User: How can a nanobody grip a site where hydrophobic side chains lie among charged groups and exposed backbone? It has to cover the greasy patches while satisfying the polar atoms it takes out of water. My target is a Card1-like endonuclease domain-containing protein from Pseudomonadota.

Target sequence: MIFNNNDSLQYIKGAWFEEYFFLLAKEIPGIQDIALNIKIDSMQENTEEKNEIDVAILYRNVLYVLECKTVNYNKQRDKARDALYKLETLKKLGGLRTQMAFISYHSLPQSVIDRATGAKIKIFEEKDLHNLKAHLEHWMQQ

Starting nanobody: QVQLQESGGGLVQPGGSLRLSCAASGTLSSINLMGWYRQAPGKERELVASIFKRGGTFYAESVEGRFTISRDNVKNTLYLQMNSLKPEDTAMYYCRDVFGSSWGQGTQVTVSS

A model of the two together, with the target as the first chain:
Amino acid sequence: MIFNNNDSLQYIKGAWFEEYFFLLAKEIPGIQDIALNIKIDSMQENTEEKNEIDVAILYRNVLYVLECKTVNYNKQRDKARDALYKLETLKKLGGLRTQMAFISYHSLPQSVIDRATGAKIKIFEEKDLHNLKAHLEHWMQQ
Amino acid sequence: QVQLQESGGGLVQPGGSLRLSCAASGTLSSINLMGWYRQAPGKERELVASIFKRGGTFYAESVEGRFTISRDNVKNTLYLQMNSLKPEDTAMYYCRDVFGSSWGQGTQVTVSS
């Protein structure tokens, strides 16, 4: 499936991401399995973070966990801490062969990028979304 | 929320085999990602093997090629077949929803000559 820039953004934002990632799994050789909307137990109190993981992909015996965020963290910096804490916790639960990605509909403040990078969490920002399939494929092949 | 009960542990010599079982009180097929963890004395729990709802599997590097995770939806049971066991596989083994919050009592595996 090929998306132009606008179609890719609308597809992800409009809660069509299940179909997008399912089709992506069919198109990338080496994806062994995919799970969507994985329910998890509460990890944080007083947070707007959902008790769900958006996507888990099994690729070449590595677990990839992807979280798609629509919050503009340039306007809500305090929310970024909760989002990153969730990913850091999930990385511990998934173990040594688990890779995490933060996929943001918006550009991210540098402080968020720095913390994610320090925790070895891959970042895909607004500018990456029009070509997200290729970016994900490249990342997983590293 | 599915409740899980581990069994099948024991004492075995190096090079031996064991099969662990995980009986579920609810439907296993409703859980997107099931796994086996282990905790050796003085170490943190680690994910050893997991299986996706659709059947894909992955393994920790230390057990790849020796352990096999499987699921029997008719018996509602998750299994871990452990072959070519080594002393470093000695641990308490737990089955669970990978991203769940609760732990069972576990089943002890001891590999010793």

Advisor: All structures and binding effects here are computational predictions, not experimental measurements. Numbering runs sequentially along each chain, without an antibody scheme.

In the starting binder's CDR2, F52 lies against target D33, I34, A35, A56, L58 and L63. The backbone of binder G56 hydrogen-bonds to target D33, and that of binder Y59 to target N61 and R97. In CDR3, F99 meets target I40, I53, L90 and L93. Each design is compared with the reference, the best binder so far.

User: Should the binder mutations L33->F/Y59->H be considered a downgrade?

Advisor: Yes, a predicted downgrade. In the reference, CDR1's L33 rests on target L63, while Y59 bonds through its backbone. The variant cannot be placed confidently, so its contacts are unknown and neither mutation can be singled out.

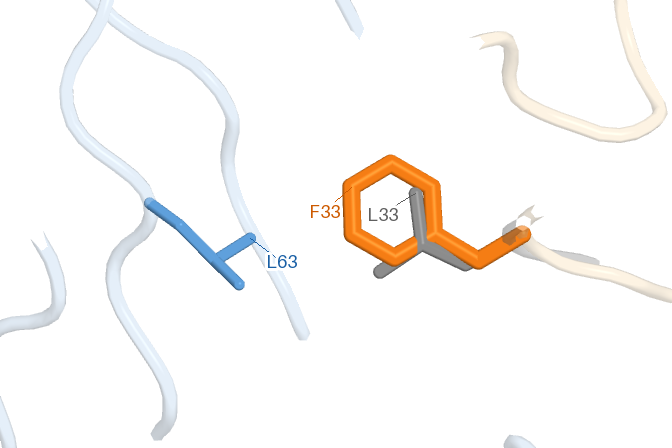
L33->F beside target L63, with the old side chain gray, the new one orange and target residues blue. Only one of the repeated predictions is pictured each time, with dashes for its possible hydrogen bonds; the description keeps to bonds found in a majority of the models.

User: Is F58->W/G100->N predicted to strengthen or weaken binding?

Advisor: Neither; predicted binding stays about the same, and the reference stands. In CDR2, tryptophan keeps phenylalanine's contacts with target L58 and N61, adds V62 and R97, and hydrogen-bonds to the target backbone at N61 and R97. In CDR3, N100 bonds to the backbone of target D41, which glycine only grazes, but binder S101 stops packing there. Extra contacts need not bring a net gain.

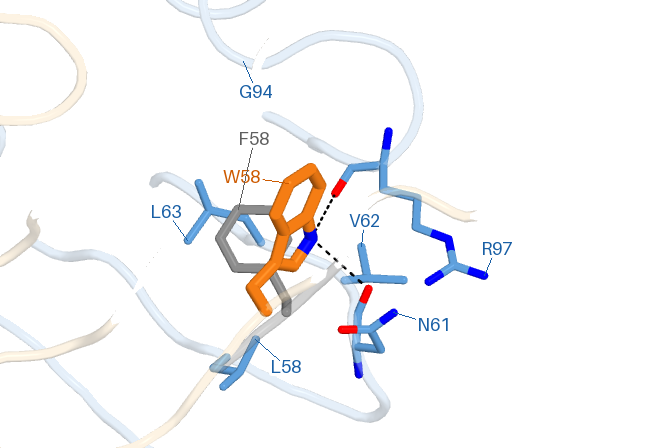
F58->W among target L58, N61, V62 and R97.

User: Does F58->H/S102->K give the target a stronger partner?

Advisor: Yes, a stronger predicted partner, and both mutations enter the reference. H58 retains target L58 and N61, adds V62 and L63, and hydrogen-bonds to the backbone of target R97. A compact polar ring may suit this border between strand and loop. However, CDR3's K102 could also contribute, although it only brushes target D41, as serine does. Binder R54 loses its packing against target F22.

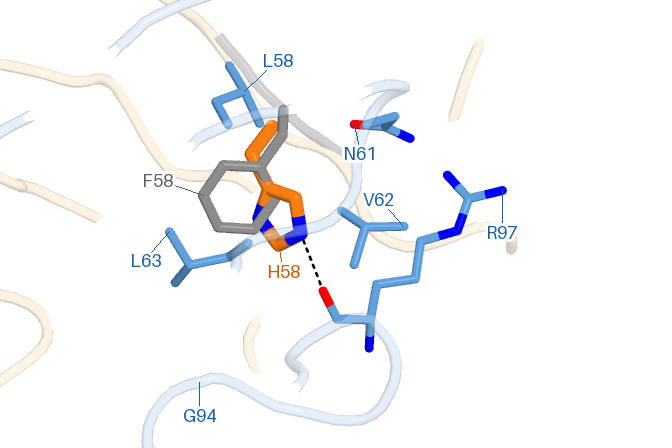
F58->H among target L58, N61, V62, L63 and R97.

User: Is N32->Y/S101->M a step down from that reference?

Advisor: Yes, a large predicted step down. CDR1's N32 sits against target A35 and I38, and CDR3's S101 hydrogen-bonds to target D41. No reliable binding arrangement emerges for the variant. Tyrosine may crowd its neighbors, and methionine lacks serine's hydroxyl, but their effects cannot be separated.

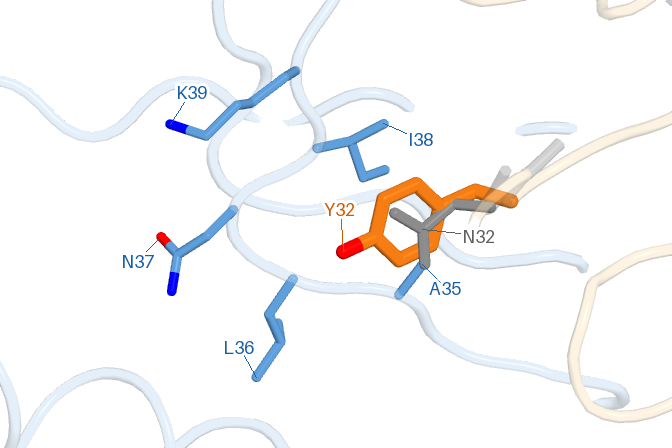
N32->Y near target A35, L36, N37, I38 and K39.

User: Should G56->H strengthen or weaken binding?

Advisor: It is predicted to weaken it greatly. The backbone of G56 bonds to target D33, whereas the histidine variant has no dependable placement. Glycine probably allows a close approach or a loop conformation that histidine cannot match.

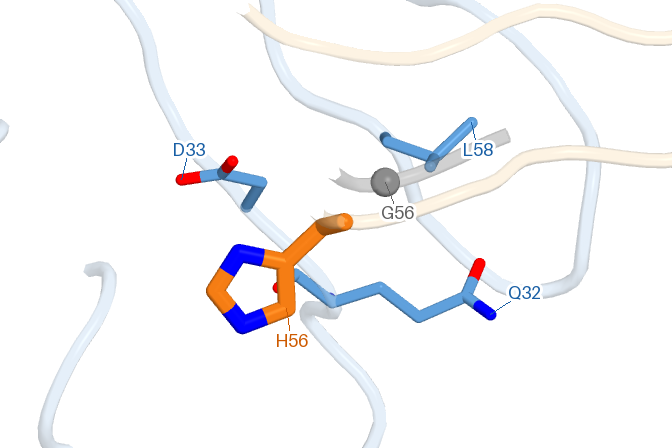
G56->H near target Q32, D33 and L58.

User: Would H58->P make a stronger partner?

Advisor: No, a far weaker one is expected. H58 fits against target L58, N61, V62 and L63 and bonds to the backbone of target R97. With proline, the binding geometry is uncertain. Proline removes the aromatic ring and the backbone NH, so both lost packing and a distorted CDR2 are plausible.

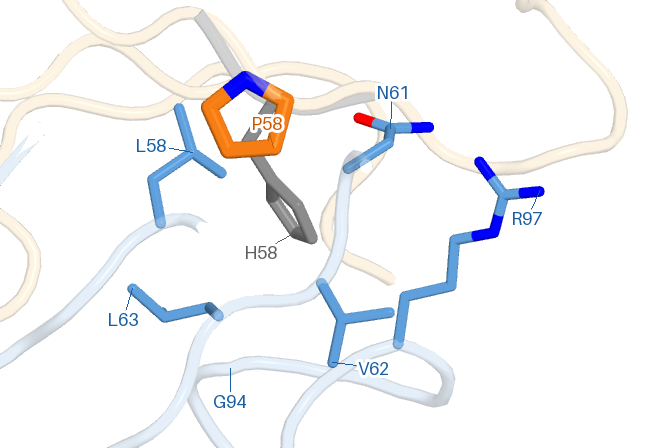
H58->P overlaid on the earlier design's pose, near target L58, N61, V62, L63 and R97.

User: Does N32->D/H58->F count as a downgrade?

Advisor: No, essentially a lateral move in the predictions, so the reference is unchanged. Binder D32 keeps target I38 but loses A35. Binder F58 falls back to target L58 and N61, without the hydrogen bond. Histidine therefore seems dispensable here, unless the aspartate compensates for its loss.

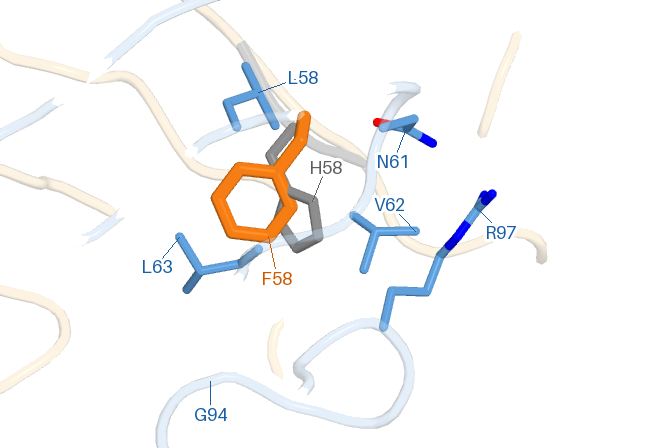
H58->F among target L58, N61, V62, L63 and R97.

User: Is F99->V expected to strengthen or weaken binding?

Advisor: It is predicted to strengthen it greatly, and V99 joins the reference. Phenylalanine touches target I40, I53, L90 and L93, while valine keeps only L90. Elsewhere, binder N32 gains a hydrogen bond to the backbone of target L36, and binder L47 forms a backbone-to-backbone bond with target L93. Binder Y37 loses its bond to that leucine, and binder N32 and H58 stop packing against target I38 and N61, respectively. The smaller side chain may let the whole nanobody settle more favorably.

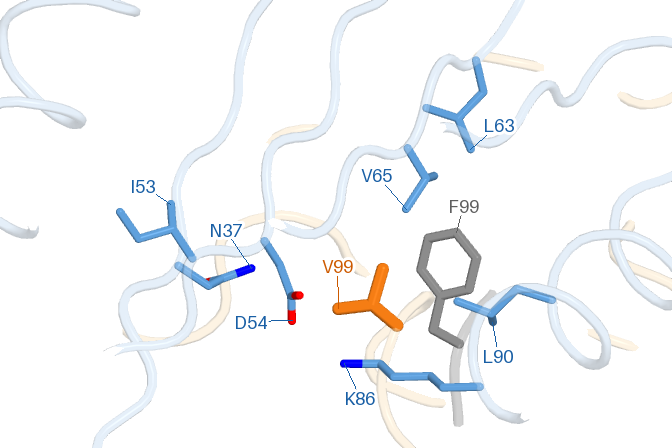
F99->V with target I53, L63, V65 and L90.

User: Does the target get a stronger partner with F52->M/V99->N?

Advisor: No, a much weaker one, as modelled. In the reference, F52 spans the target strands around A35, A56 and L58, and V99 touches target L90. The variant's position is unresolved. Replacing a flat ring with a flexible chain could loosen packing, and a polar amide may suit leucine poorly; either could be responsible.

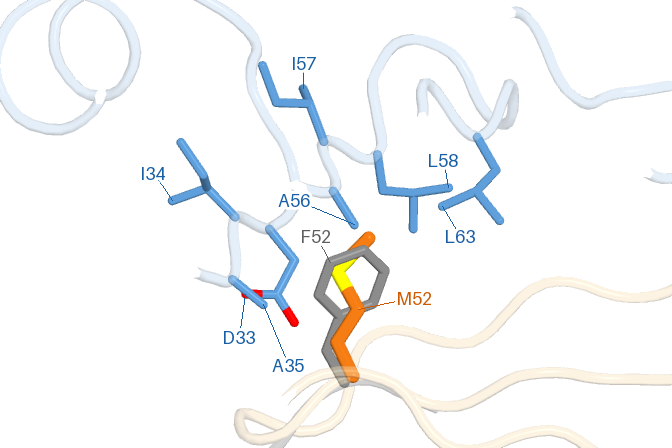
F52->M with target D33, I34, A35, A56, I57, L58 and L63.

User: Would G56->Y/Y59->H be a downgrade?

Advisor: Yes, a severe one by prediction. The reference uses the backbones of G56 and Y59 to bond to target D33 and R97, respectively, and the variant yields no trustworthy complex. This fits the idea that position 56 has little room for a ring, though Y59->H may also cost something.

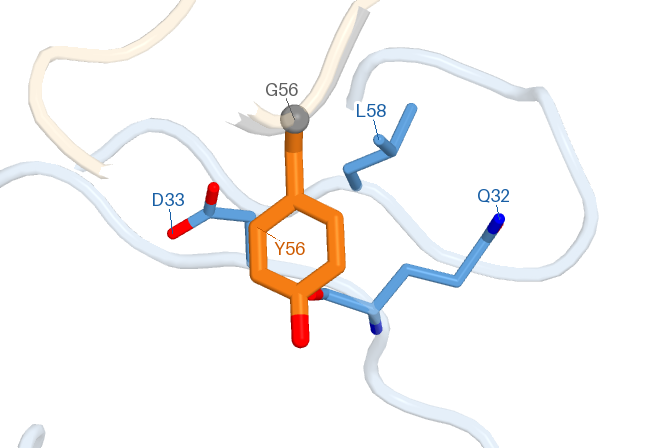
G56->Y overlaid on the earlier design's pose, near target Q32, D33 and L58.

User: Which way does R54->K move predicted binding?

Advisor: It is predicted to weaken it sharply. CDR2's R54 only skims target F22, D33 and I34, and lysine skims D33 alone. Binder E64 also loses its hydrogen bond to target N61, and binder V99 its contact with target L90. Positive charge alone appears insufficient, but the faint local contacts do not explain so large a drop.

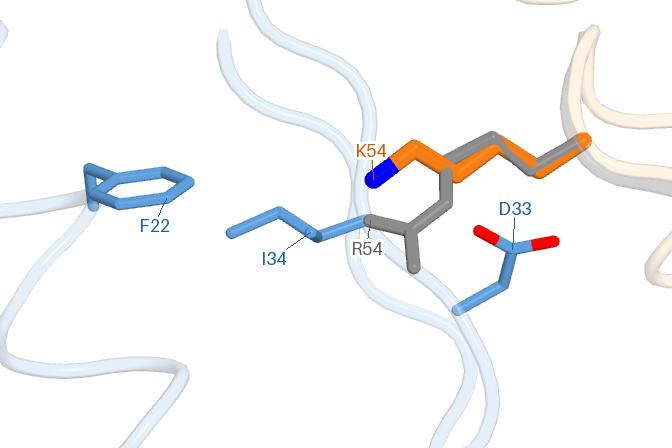
R54->K near target F22, D33 and I34.

User: Is F52->L/G55->Q a stronger partner than the reference?

Advisor: No, it is computed to be far weaker. F52 covers a broad stretch of the target strands, and nearby binder G55 lightly touches target D33. The variant's contacts cannot be assigned with confidence. Leucine may cover the patch less well, or glutamine may strain CDR2.

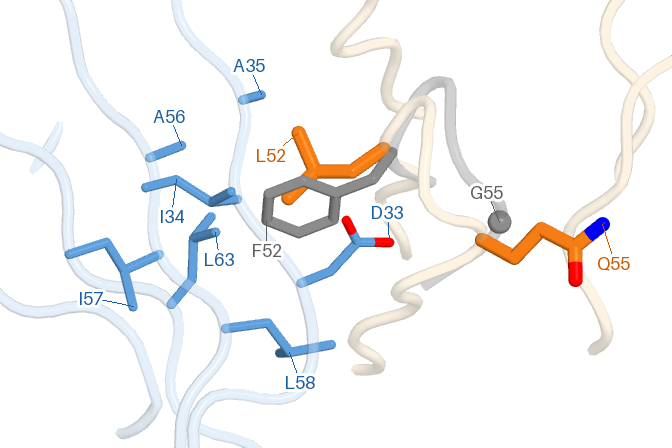
F52->L/G55->Q overlaid on the earlier design's pose, with target D33, A35, A56, L58 and L63.

User: Should I regard R96->P/D97->Q as a downgrade?

Advisor: No, a predicted upgrade, and both mutations are carried forward. R96 grazes target L90 and L93, while D97 and both replacements make no lasting target contact. The effect is probably indirect, perhaps through the shape of CDR3. Binder R45 now meets target L93, binder V98 meets target K39, and binder H58 shifts its hydrogen bond from the backbone of target R97 to that of N61. Binder L33 and V99 lose target L63 and L90, respectively. Neither mutation can be credited alone.

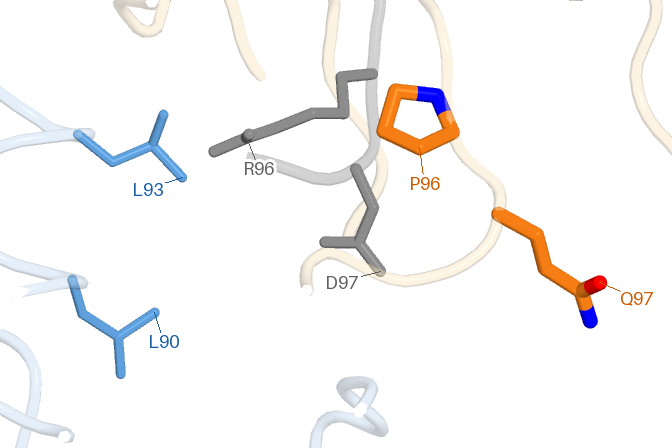
R96->P/D97->Q with target L90 and L93.

User: Is R54->S/V99->F predicted to tighten or loosen binding?

Advisor: It is predicted to loosen it greatly. In this reference, R54 forms a salt bridge with target D33, which serine reduces to a hydrogen bond. F99 reaches widely across target I40, I53, L63, V65, L90, L93 and G94, but lacks V99's backbone bond to target D41. Binder Y37 and R45 also come away from target L93. Lost charge pairing and added bulk may both matter.

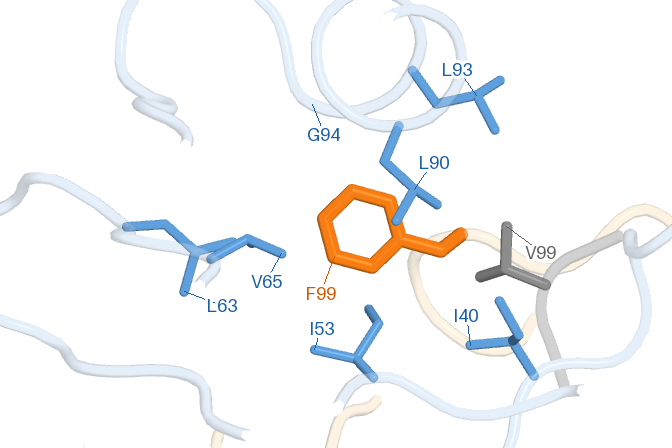
V99->F among target I40, I53, L63, V65, L90 and L93.

User: Does P96->R/V99->F offer the target a stronger partner?

Advisor: No, a weaker one is predicted. Neither residue at binder position 96 holds a steady target contact. F99 again spreads over target I53, V65, L90 and L93 while giving up the bond to target D41. Binder R45 loses its packing and L47 its backbone bond with target L93. New hydrogen bonds from binder Y37, Q97 and K102 apparently do not compensate. This agrees with a preference for valine, though the mutations are not separated.

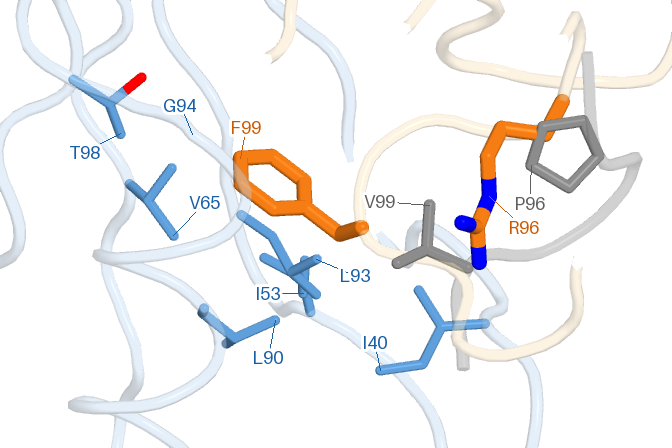
P96->R/V99->F with target I53, V65, L90, L93, G94 and T98.

User: Is F52->Y/K102->E a downgrade from the reference?

Advisor: Yes, a large predicted downgrade. The nanobody sits differently, with Y52 against target L129 and H130 instead of the strand patch. E102 has no stable target contact, whereas lysine brushes target D41. The added hydroxyl may be hard to bury, and glutamate may repel that aspartate.

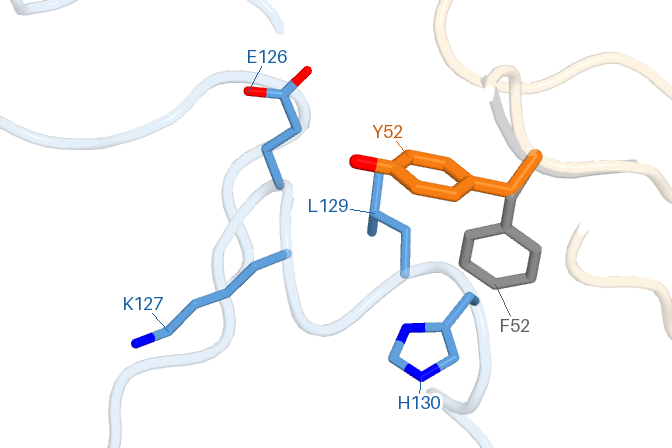
F52->Y near target L129 and H130, with the earlier binder overlaid on the variant's pose.

User: Which design is best overall?

Advisor: The one carrying F58->H/R96->P/D97->Q/F99->V/S102->K. It is predicted to bind far better than the start, with a confidently modelled interface.

Its sequence: QVQLQESGGGLVQPGGSLRLSCAASGTLSSINLMGWYRQAPGKERELVASIFKRGGTHYAESVEGRFTISRDNVKNTLYLQMNSLKPEDTAMYYCPQVVGSKWGQGTQVTVSS

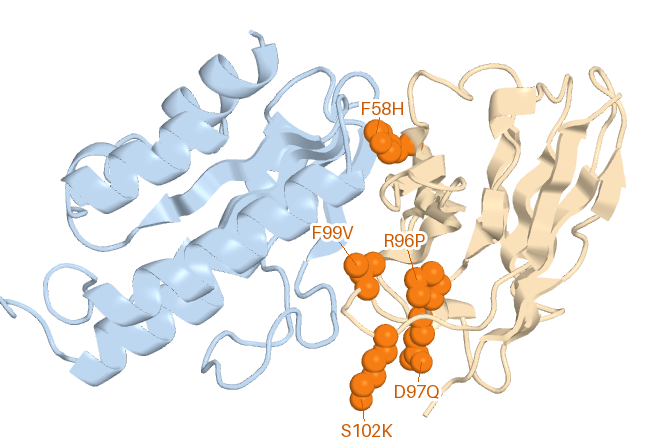
The final complex, with the target pale blue, the binder pale orange and side chains that differ from the start as orange spheres.

User: What does this target want from a binder?

Advisor: In CDR2, the predictions favor F52 over the target's hydrophobic strands, with R54 and the tiny G56 engaging target D33. They favor an aromatic ring at binder position 58: the best design has histidine, though phenylalanine and tryptophan appear tolerated. Binder Y59 and E64 add polar links to target N61 and R97.

In CDR3, they favor a small hydrophobic V99, whose backbone bonds to target D41, while framework Y37, R45, L47 and W103 gather around target L93. Binder P96 and Q97 are supported as a pair, and K102 is never tested alone.

The clearest things to avoid in the binder are bulk at 56, proline at 58, lysine at 54 and phenylalanine at 99. Every replacement of F52 also fares badly, though always alongside another mutation. Overall, the predictions favor side chains that fit the whole interface over those that simply touch more of the target.